The target is a pyrroline-5-carboxylate reductase catalytic N-terminal domain-containing protein from Nitrososphaerota, possibly a single domain of it. Its site combines hydrophobic helix surfaces with neighbouring loops, and the binder is a 121-residue nanobody.

Target sequence: MIGERFIAILGGTAGLGRALALRLTKAGRRVIIGSRDAERAARVAEEVNRIIGGVFAVGDLNEASAAKADLVFFAVPFPGLFQLAKNVKHVMKTGSIAVSCVVPLESDLGGGPEYLEPSSGSAAEALQAILGDGVKVVSALTYIPANALEDLDSPVDCDVVVCGEKEASREVMEVLSLIKGVRPLYAGGLKYSRITERLTVLLIRLNRQYNSDRVGVRFTYI

Starting nanobody: QVQLVESGGGLVQAGGSLRLSCAASGYTSDITVMGWFRQAPGKEREGVAAMDLVMGYTLYADSVKGRFTISRDKGKNTVYLQMDSLKPEDTATYYCAAVTLKDDHNKFVHWGQGTQVTVSS

This is the structural model for those sequences.
């Protein structure tokens, strides 16, 4: 019987999701890597375990992964968010926390790195509406440089602004503090994800302007 | 295997309106988002509006918010762009786009041929 609690990372086989899995397992947390393809999820989990040198990760379908965790990261591109949320809403545990890492960018539809404002105000707010009152949505990691997360030998030089219900946000911030170099900062309710999702656009533009692949943010005098 | 056919472009006076439509055909069951882009001569292609086909959320670029409305025929893979209060700077070729997902992370973007919108002052 598994008595340990998993952190689920939906869309955890690539990009931000895979990088997050590496960082959390490096910090000693157990993760379940979710995918539309269970075999890919298992292969990525085996790779993560090999890199970390332990048995911290397992892989499964997104729905099964979401059902097994109290903390569930949504780490998919925007075009996949709504189907994923619809698929998992009925299997997520009441009282669990969903973390929206999603940003609605034109680049998701083949364009440049500009924000497309959803009718909900933000992607995180849309996720909250779909999942309903039984699950608290927190916005985090929307602008964090995934390349810096993947570089396990270095601290991540980036503050992470967290928005959502205060107690759920505190739990998310405790987990994010396990990532070396990350300082989580609480900025208020979920509506502020409208700002933090847009911050991604600024950092993408700075990456291009200065030929970087890991521009981060630090807030001073805090 | 997804084909997109735009219609409804044309010449209109500033302050006028046009309605664009885009019909998707072929293998359409995996389309998650449809939307509109535009490109004026000498400029980069920019997003205009999009709609999530799963839950119906709409998305808009700042430059058109309040003036343009994206909508769809329920049960069909046809989206519309109602363009009101048109300005000369809205002059562009308008392209329909549809997004399908290969897996959790890889997307394919399908493009239509484009339809010209010209707004005279």
């Amino acid at each position: 019987m598994i008595g340990e609690r998993f952190i689920a990372i939906l869309g955890g086989t690539a990009g931000l999701g895979r990088a997050l899995a590496l960082r959390l397992t490096k910090a000693g947390r157990r993760v379940i890597i979710g995918s539309r393809d269970a075999e890919r999820a298992a292969r990525v989990a085996e790779e993560v375990n090999r890199i970390i040198g332990g048995v911290f990760a397992v892989g499964d379908l997104n729905e099964a992964s979401a059902a097994k965790a109290d903390l569930v990261f949504f780490a998919v591109p925007f075009p996949g968010l709504f189907q994923l949320a619809k698929n998992v809403k009925h299997v997520m545990k009441t009282g669990s926390i969903a973390v929206s890492c999603v940003v609605p960018l034109e680049s998701d539809l083949g364009g440049g790195p500009e924000y497309l404002e959803p009718s909900s105000g933000s992607a995180a707010e849309a996720l909250q509406a779909i999942l309903g009152d039984g699950v608290k949505v927190v916005s985090a990691l929307t602008y964090i440089p995934a390349n810096a997360l993947e570089d396990l030998d270095s601290p991540v030089d980036c503050d992470v602004v967290v928005c959502g219900e205060k107690e759920a946000s505190r739990e998310v911030m405790e987990v994010l503090s396990l990532i070396k170099g990350v300082r989580p900062l609480y900025a208020g309710g979920l509506k502020y994800s409208r700002i933090t999702e847009r911050l991604t656009v600024l950092l993408i533009r700075l990456n291009r302007q200065y030929n970087s692949d890991r521009v981060g943010v630090r807030f001073t005098y805090i | 295997q997804v084909q997109l056919v735009e219609s409804g472009g044309g010449l209109v006076q500033a302050g006028g309106s046009l309605r664009l439509s885009c019909a998707a055909s072929g293998y359409t069951s995996d389309i998650t988002v449809m939307g509109w882009f535009r490109q004026a001569p000498g400029k980069e292609r920019e997003g205009v509006a999009a709609m999530d086909l799963v839950m119906g959320y709409t998305l808009y670029a700042d430059s058109v918010k309040g003036r343009f409305t994206i909508s769809r025929d329920k049960g069909k893979n046809t989206v519309y762009l109602q363009m009101d209060s048109l300005k000369p700077e809205d002059t562009a070729t308008y392209y329909c786009a549809a997004v399908t997902l290969k897996d959790d992370h890889n997307k394919f973007v399908h493009w239509g041929q484009g339809t010209q919108v010209t707004v005279s002052s």

Numbering runs sequentially along each chain, not by an antibody scheme. Nothing here has been made or tested; structures and binding effects alike are predictions. Each candidate makes two swaps in the incumbent, the best design so far.

Problem: Tag the candidate with Y to F at position 57 and K to S at position 107 as better, worse or tied.

Solution: Better, by prediction, and both swaps carry forward. In CDR2, ring 57 sheds its hydroxyl and still lies against target F82, S120, A126 and I130, a largely nonpolar patch that may prefer phenylalanine. In CDR3, position 107 leaves target D108 and only grazes P79. Either swap could be responsible.

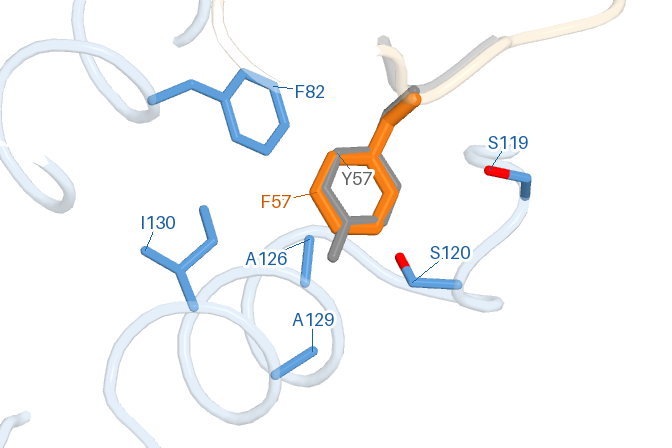
Y to F at position 57, old side chain gray and new orange, with target F82, S120, A126 and I130 in blue. Here and below, any dashes link polar atoms that lie close in one sampled model; a bond that most other predictions lack is treated as absent in the text.

Problem: Is T to V at position 32, with V to I at position 54, an upgrade?

Solution: Yes, a predicted upgrade, and the new incumbent. In CDR1, position 32 gives up its hydrogen bond to the target P79 backbone. Isoleucine 54 keeps target F82 and Q83 and also reaches K86, so added packing may outweigh that loss.

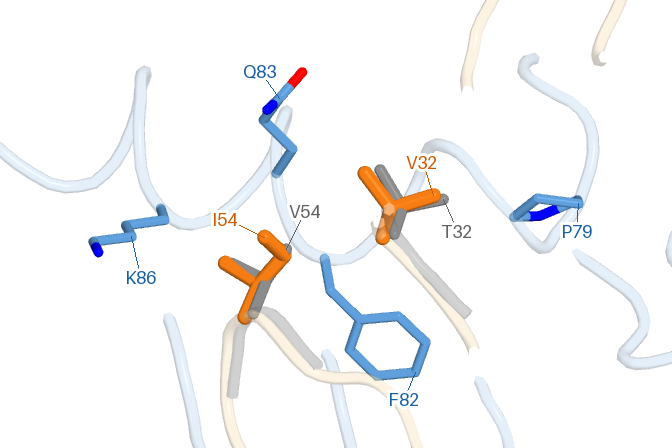
V to I at position 54 and T to V at position 32, with target P79, F82, Q83 and K86.

Problem: Any predicted binding benefit from H to V at position 105 and V to I at position 109?

Solution: No benefit or harm is predicted, so the incumbent stays. Valine 105 keeps target A14 and P77 but loses histidine's hydrogen bond to the G11 backbone. Isoleucine 109 adds target G110 to L109, perhaps compensating.

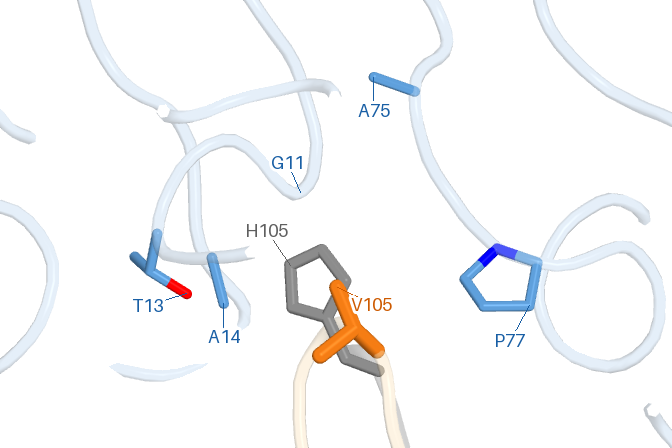
H to V at position 105, with target G11, A14 and P77.

Problem: Report the expected outcome of A to P at position 50 and L to M at position 101.

Solution: Binding is predicted to be much impaired. Proline 50 gains packing against target L109 and L116, while methionine 101 keeps leucine's contacts with target P79 and G80. However, binder Y60 loses its backbone hydrogen bond to target E117. Proline, rigid and lacking an amide hydrogen, may distort CDR2.

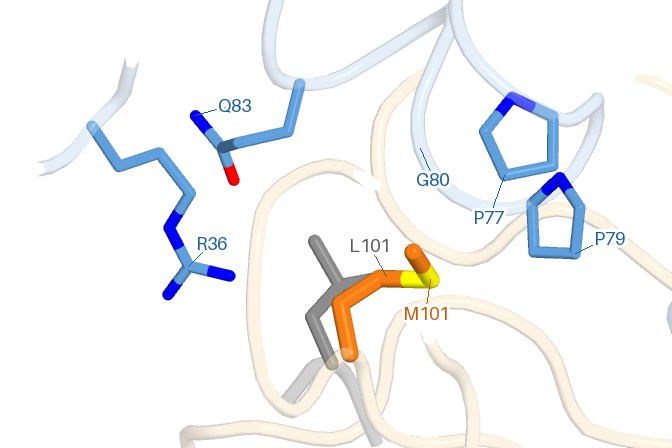
L to M at position 101, with target R36, P79 and G80.

Problem: Is weaker binding expected from V to W at position 32 and F to N at position 57?

Solution: Yes, far weaker binding is predicted. Tryptophan 32 reaches target G80 and Q83, but asparagine 57 retains only target F82, abandoning S120, A126 and I130. A small polar amide probably covers this patch poorly.

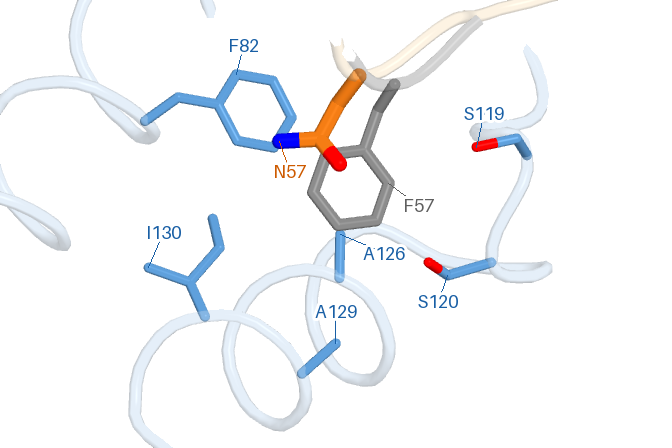
F to N at position 57, with target F82, S120, A126 and I130.

Problem: Consider D to Y at position 52 and H to Y at position 105. Do they raise, lower or preserve modelled binding?

Solution: They lower predicted binding sharply. Tyrosine 52 adds target F78 and P79, and tyrosine 105 adds hydrogen bonds to the target G12 and A14 backbones. Meanwhile binder I54 loses target F82, and binder F57 loses target S120. The bulky rings may gain their contacts by displacing neighbours.

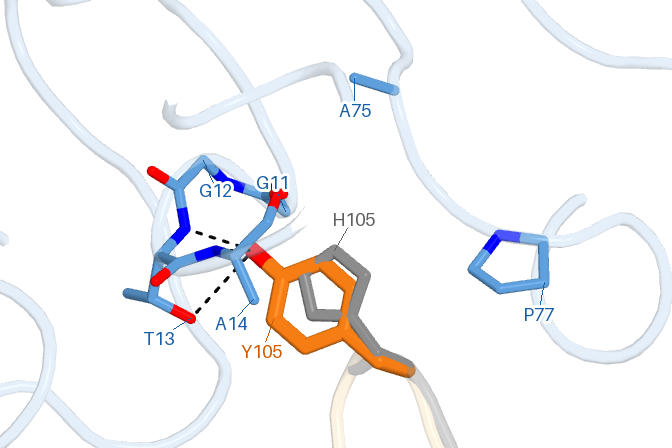
H to Y at position 105, with target G11, G12, T13 and A14.

Problem: Better, worse or tied: F to W at position 57 with H to S at position 105?

Solution: Far worse, as modelled. Tryptophan 57 trades target A126 and I130 for A129, and binder T58 loses a hydrogen bond to target S119, suggesting an oversized ring. Serine 105 bonds to the target A14 backbone instead of G11 and loses histidine's packing. Both could hurt.

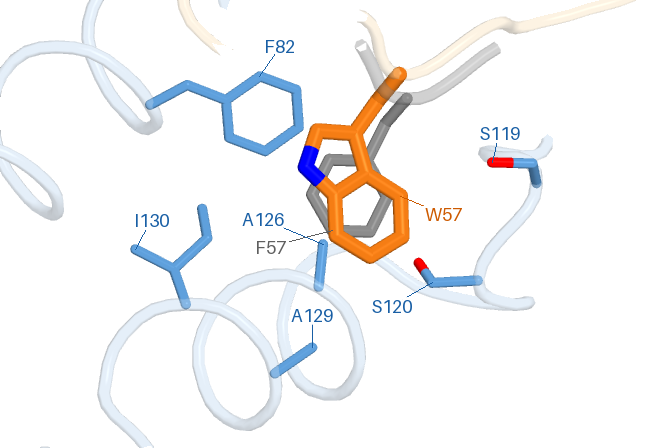
F to W at position 57, with target F82, A126, A129 and I130.

Problem: Is L to Q at position 101, with D to Y at position 104, an upgrade?

Solution: No, a predicted downgrade. Glutamine 101 only brushes target R36, P79 and G80, where leucine rests firmly. Aspartate 104 hydrogen-bonds to target S35, N62 and the R36 backbone; tyrosine bonds to L84 and N87 instead, apparently a poor exchange.

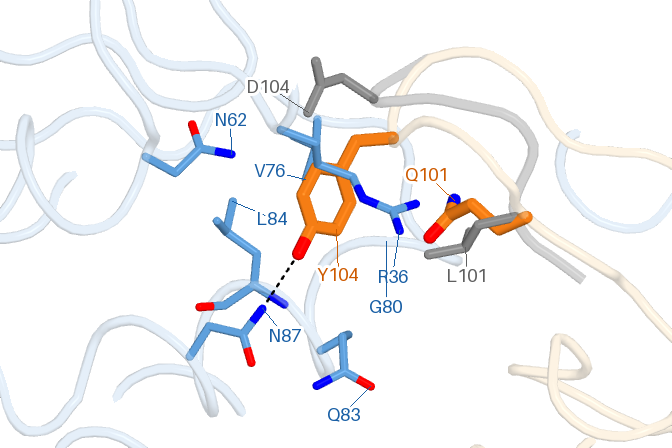
D to Y at position 104 and L to Q at position 101, with target R36, N62, L84 and N87.

Problem: Any benefit from M to F at position 55 and F to D at position 108?

Solution: Yes, a predicted benefit, and both swaps join the incumbent. Phenylalanine 55 meets target F82, K86 and I130 as methionine does, but its rigid ring may fit them better. Binder position 108 has no lasting target contact either way, so contacts cannot explain any part it plays.

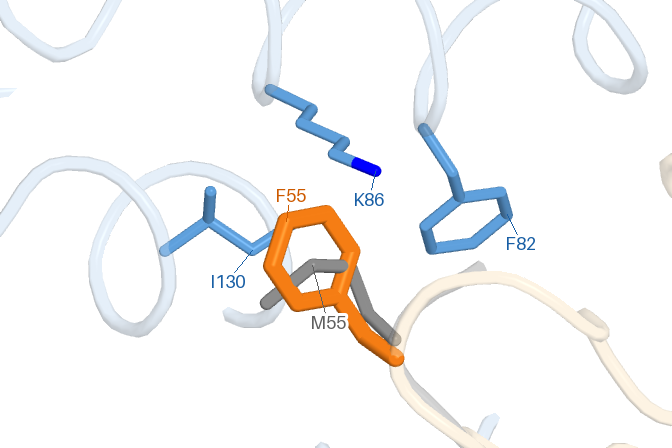
M to F at position 55, with target F82, K86 and I130.

Problem: What outcome is expected from F to H at position 55 and D to Y at position 104?

Solution: Impaired binding is predicted. Histidine 55 keeps the same neighbours and adds a hydrogen bond to the target F82 backbone. Tyrosine 104 again forfeits the bonds to target S35, R36 and N62, making it the likelier cause, though neither swap is isolated.

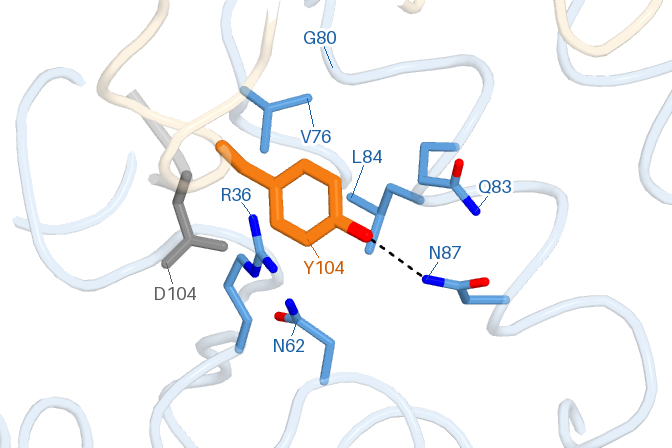
D to Y at position 104, with target R36, N62, V76 and N87.

Problem: Is weaker binding expected from F to Y at position 57 and L to G at position 101?

Solution: Yes, weaker binding is predicted. Tyrosine 57 keeps phenylalanine's contacts but returns a hydroxyl to a mostly nonpolar patch. Glycine 101 has no side chain to cover target P79 and G80. Either change may be costly.

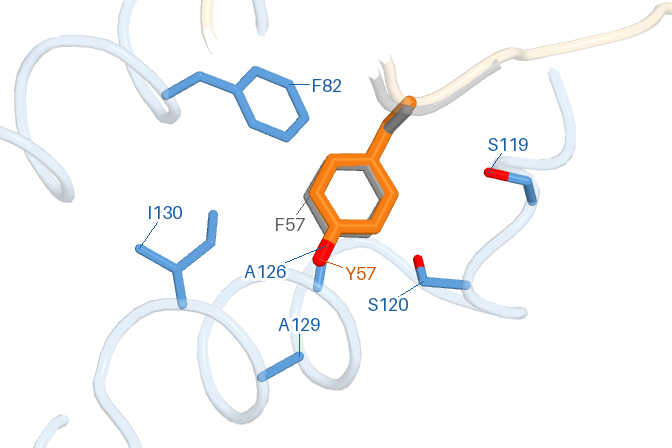
F to Y at position 57, with target F82, S120, A126 and I130.

Problem: Consider S to V at position 107 and V to T at position 109. Is computed binding raised, lowered or preserved?

Solution: Preserved, by prediction, and neither swap is kept. Valine 107 settles against target P79, which serine only skims. Threonine 109 stays on target L109 and adds a hydrogen bond to its backbone. These extra contacts bring no clear gain.

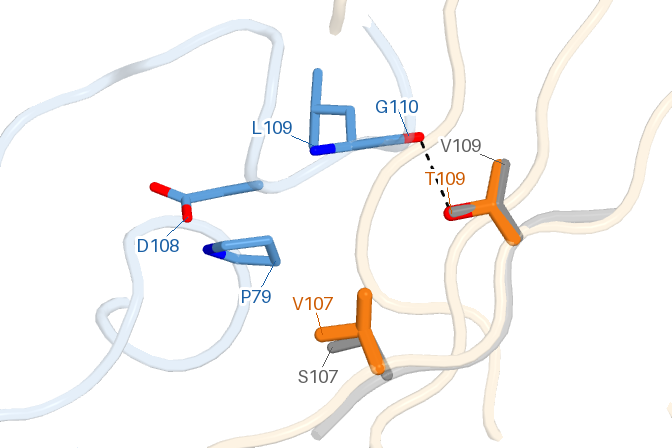
V to T at position 109 and S to V at position 107, with target P79, L109 and G110.

Problem: Tag F to Y at position 55, with V to T at position 109, as better, worse or tied.

Solution: A computed tie, so the incumbent stands. Tyrosine 55 preserves the packing against target F82, K86 and I130, suggesting room for a hydroxyl. Threonine 109 repeats its bond to target L109.

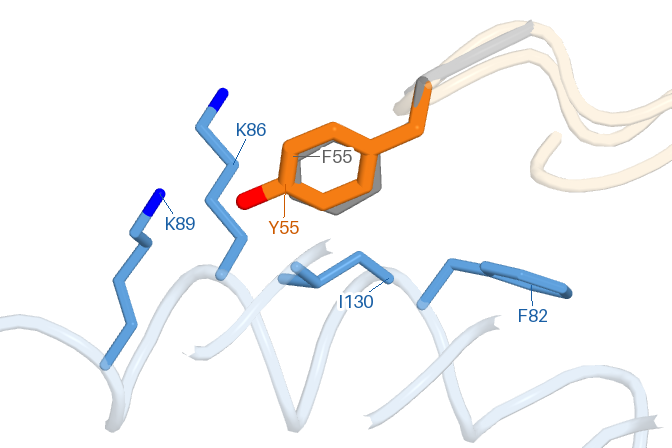
F to Y at position 55, with target F82, K86, K89 and I130.

Problem: Is I to Q at position 54, with D to R at position 103, an upgrade?

Solution: No, a modelled downgrade. Glutamine 54 loses target K86. Arginine 103 exchanges glancing contact with target R36 and R40 for a salt bridge to D37, but binder D104 lets go of target G11 and S35. The new pairing may pull CDR3 out of place.

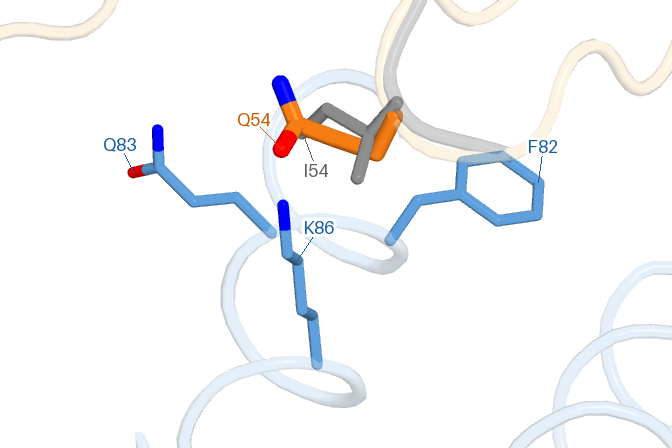
I to Q at position 54, with target F82, Q83 and K86.

Problem: Any benefit from F to G at position 55 and S to V at position 107?

Solution: None; the pair is a predicted liability. Glycine 55 loses target K86 and scarcely reaches F82 and I130. Valine 107 meets target P79 as it does in an earlier tie, so the missing ring is the probable cause.

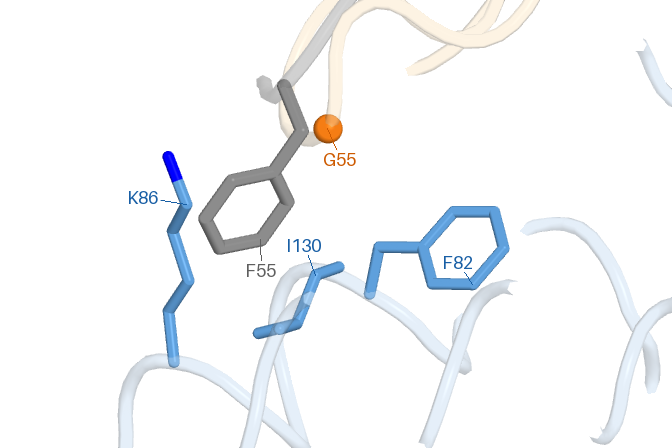
F to G at position 55, with target F82, K86 and I130.

Problem: Report the expected outcome of H to N at position 105 and V to T at position 109.

Solution: It is predicted to be comparable to the incumbent, which stays. Asparagine 105 packs less than histidine but keeps the hydrogen bond to target G11 and adds one to T13, plausibly an even trade. Threonine 109 again bonds to target L109.

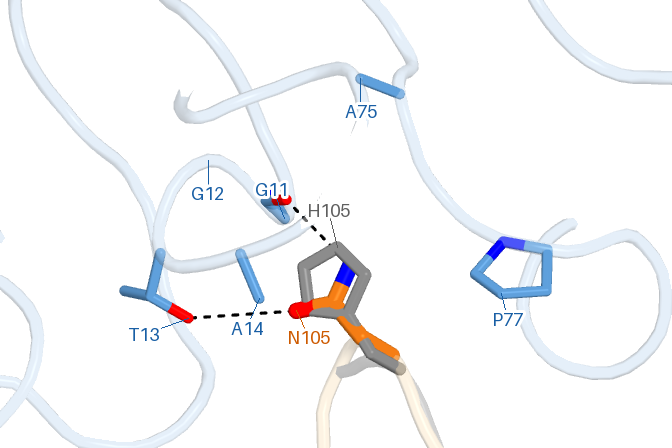
H to N at position 105, with target G11, T13 and A14.

Problem: Is weaker binding predicted from L to V at position 59 and D to P at position 104?

Solution: Yes, much weaker binding is expected. Proline 104 touches target R36 and V76 but cannot replace aspartate's hydrogen bonds. Valine 59 keeps target F78, L116, E117 and P118, yet adjacent binder Y60 loses its backbone bond to target E117. Both regions probably suffer.

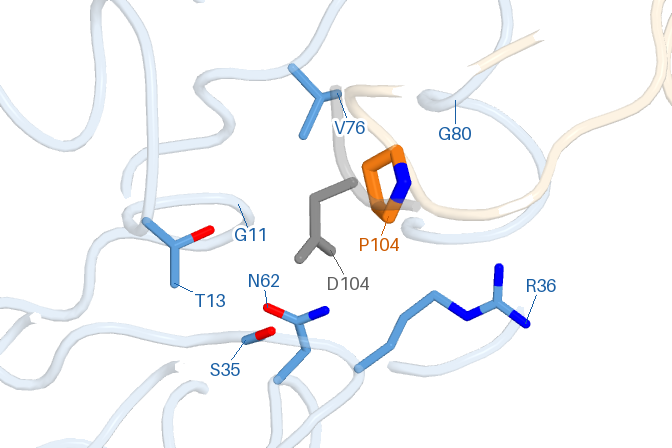
D to P at position 104, with target S35, R36, N62 and V76.

The best design is the ninth candidate, predicted to bind far better than the start. Its new residues are V32, I54, F55, F57, S107 and D108.

Final sequence: QVQLVESGGGLVQAGGSLRLSCAASGYTSDIVVMGWFRQAPGKEREGVAAMDLIFGFTLYADSVKGRFTISRDKGKNTVYLQMDSLKPEDTATYYCAAVTLKDDHNSDVHWGQGTQVTVSS

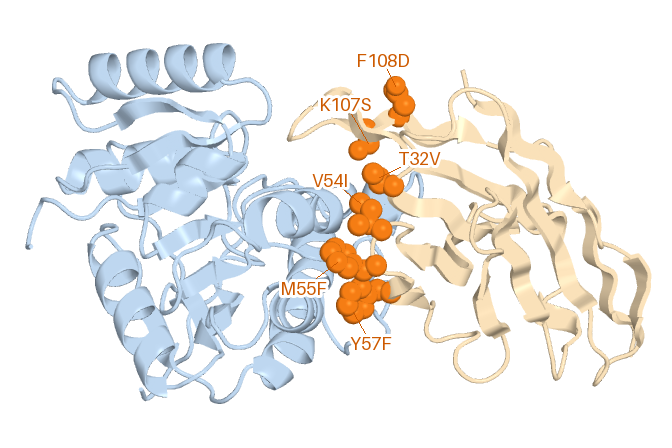
The final complex, target pale blue and binder pale orange, with side chains that differ from the start as orange spheres.

Although paired swaps leave individual credit uncertain, the predictions favor a hydrophobic CDR2 face over target F82, K86, A126 and I130: isoleucine at binder position 54, phenylalanine or tyrosine at 55, and phenylalanine at 57. Beside it, they favor keeping the backbone bonds from binder T58 and Y60 to target S119 and E117.

In CDR3, they favor leucine 101 against target P79 and G80, and aspartate 104 bonded to target S35, R36 and N62. Binder positions 107 and 109 tolerate modest changes, and 105 accepts histidine, asparagine or valine in the pairs tried.

They disfavor candidates with proline at binder position 50 or 104, glycine at 55 or 101, glutamine at 54 or 101, tyrosine at 52 or 104, and asparagine or tryptophan at 57. New contacts seem to be worth little when they displace the existing packing and hydrogen bonds.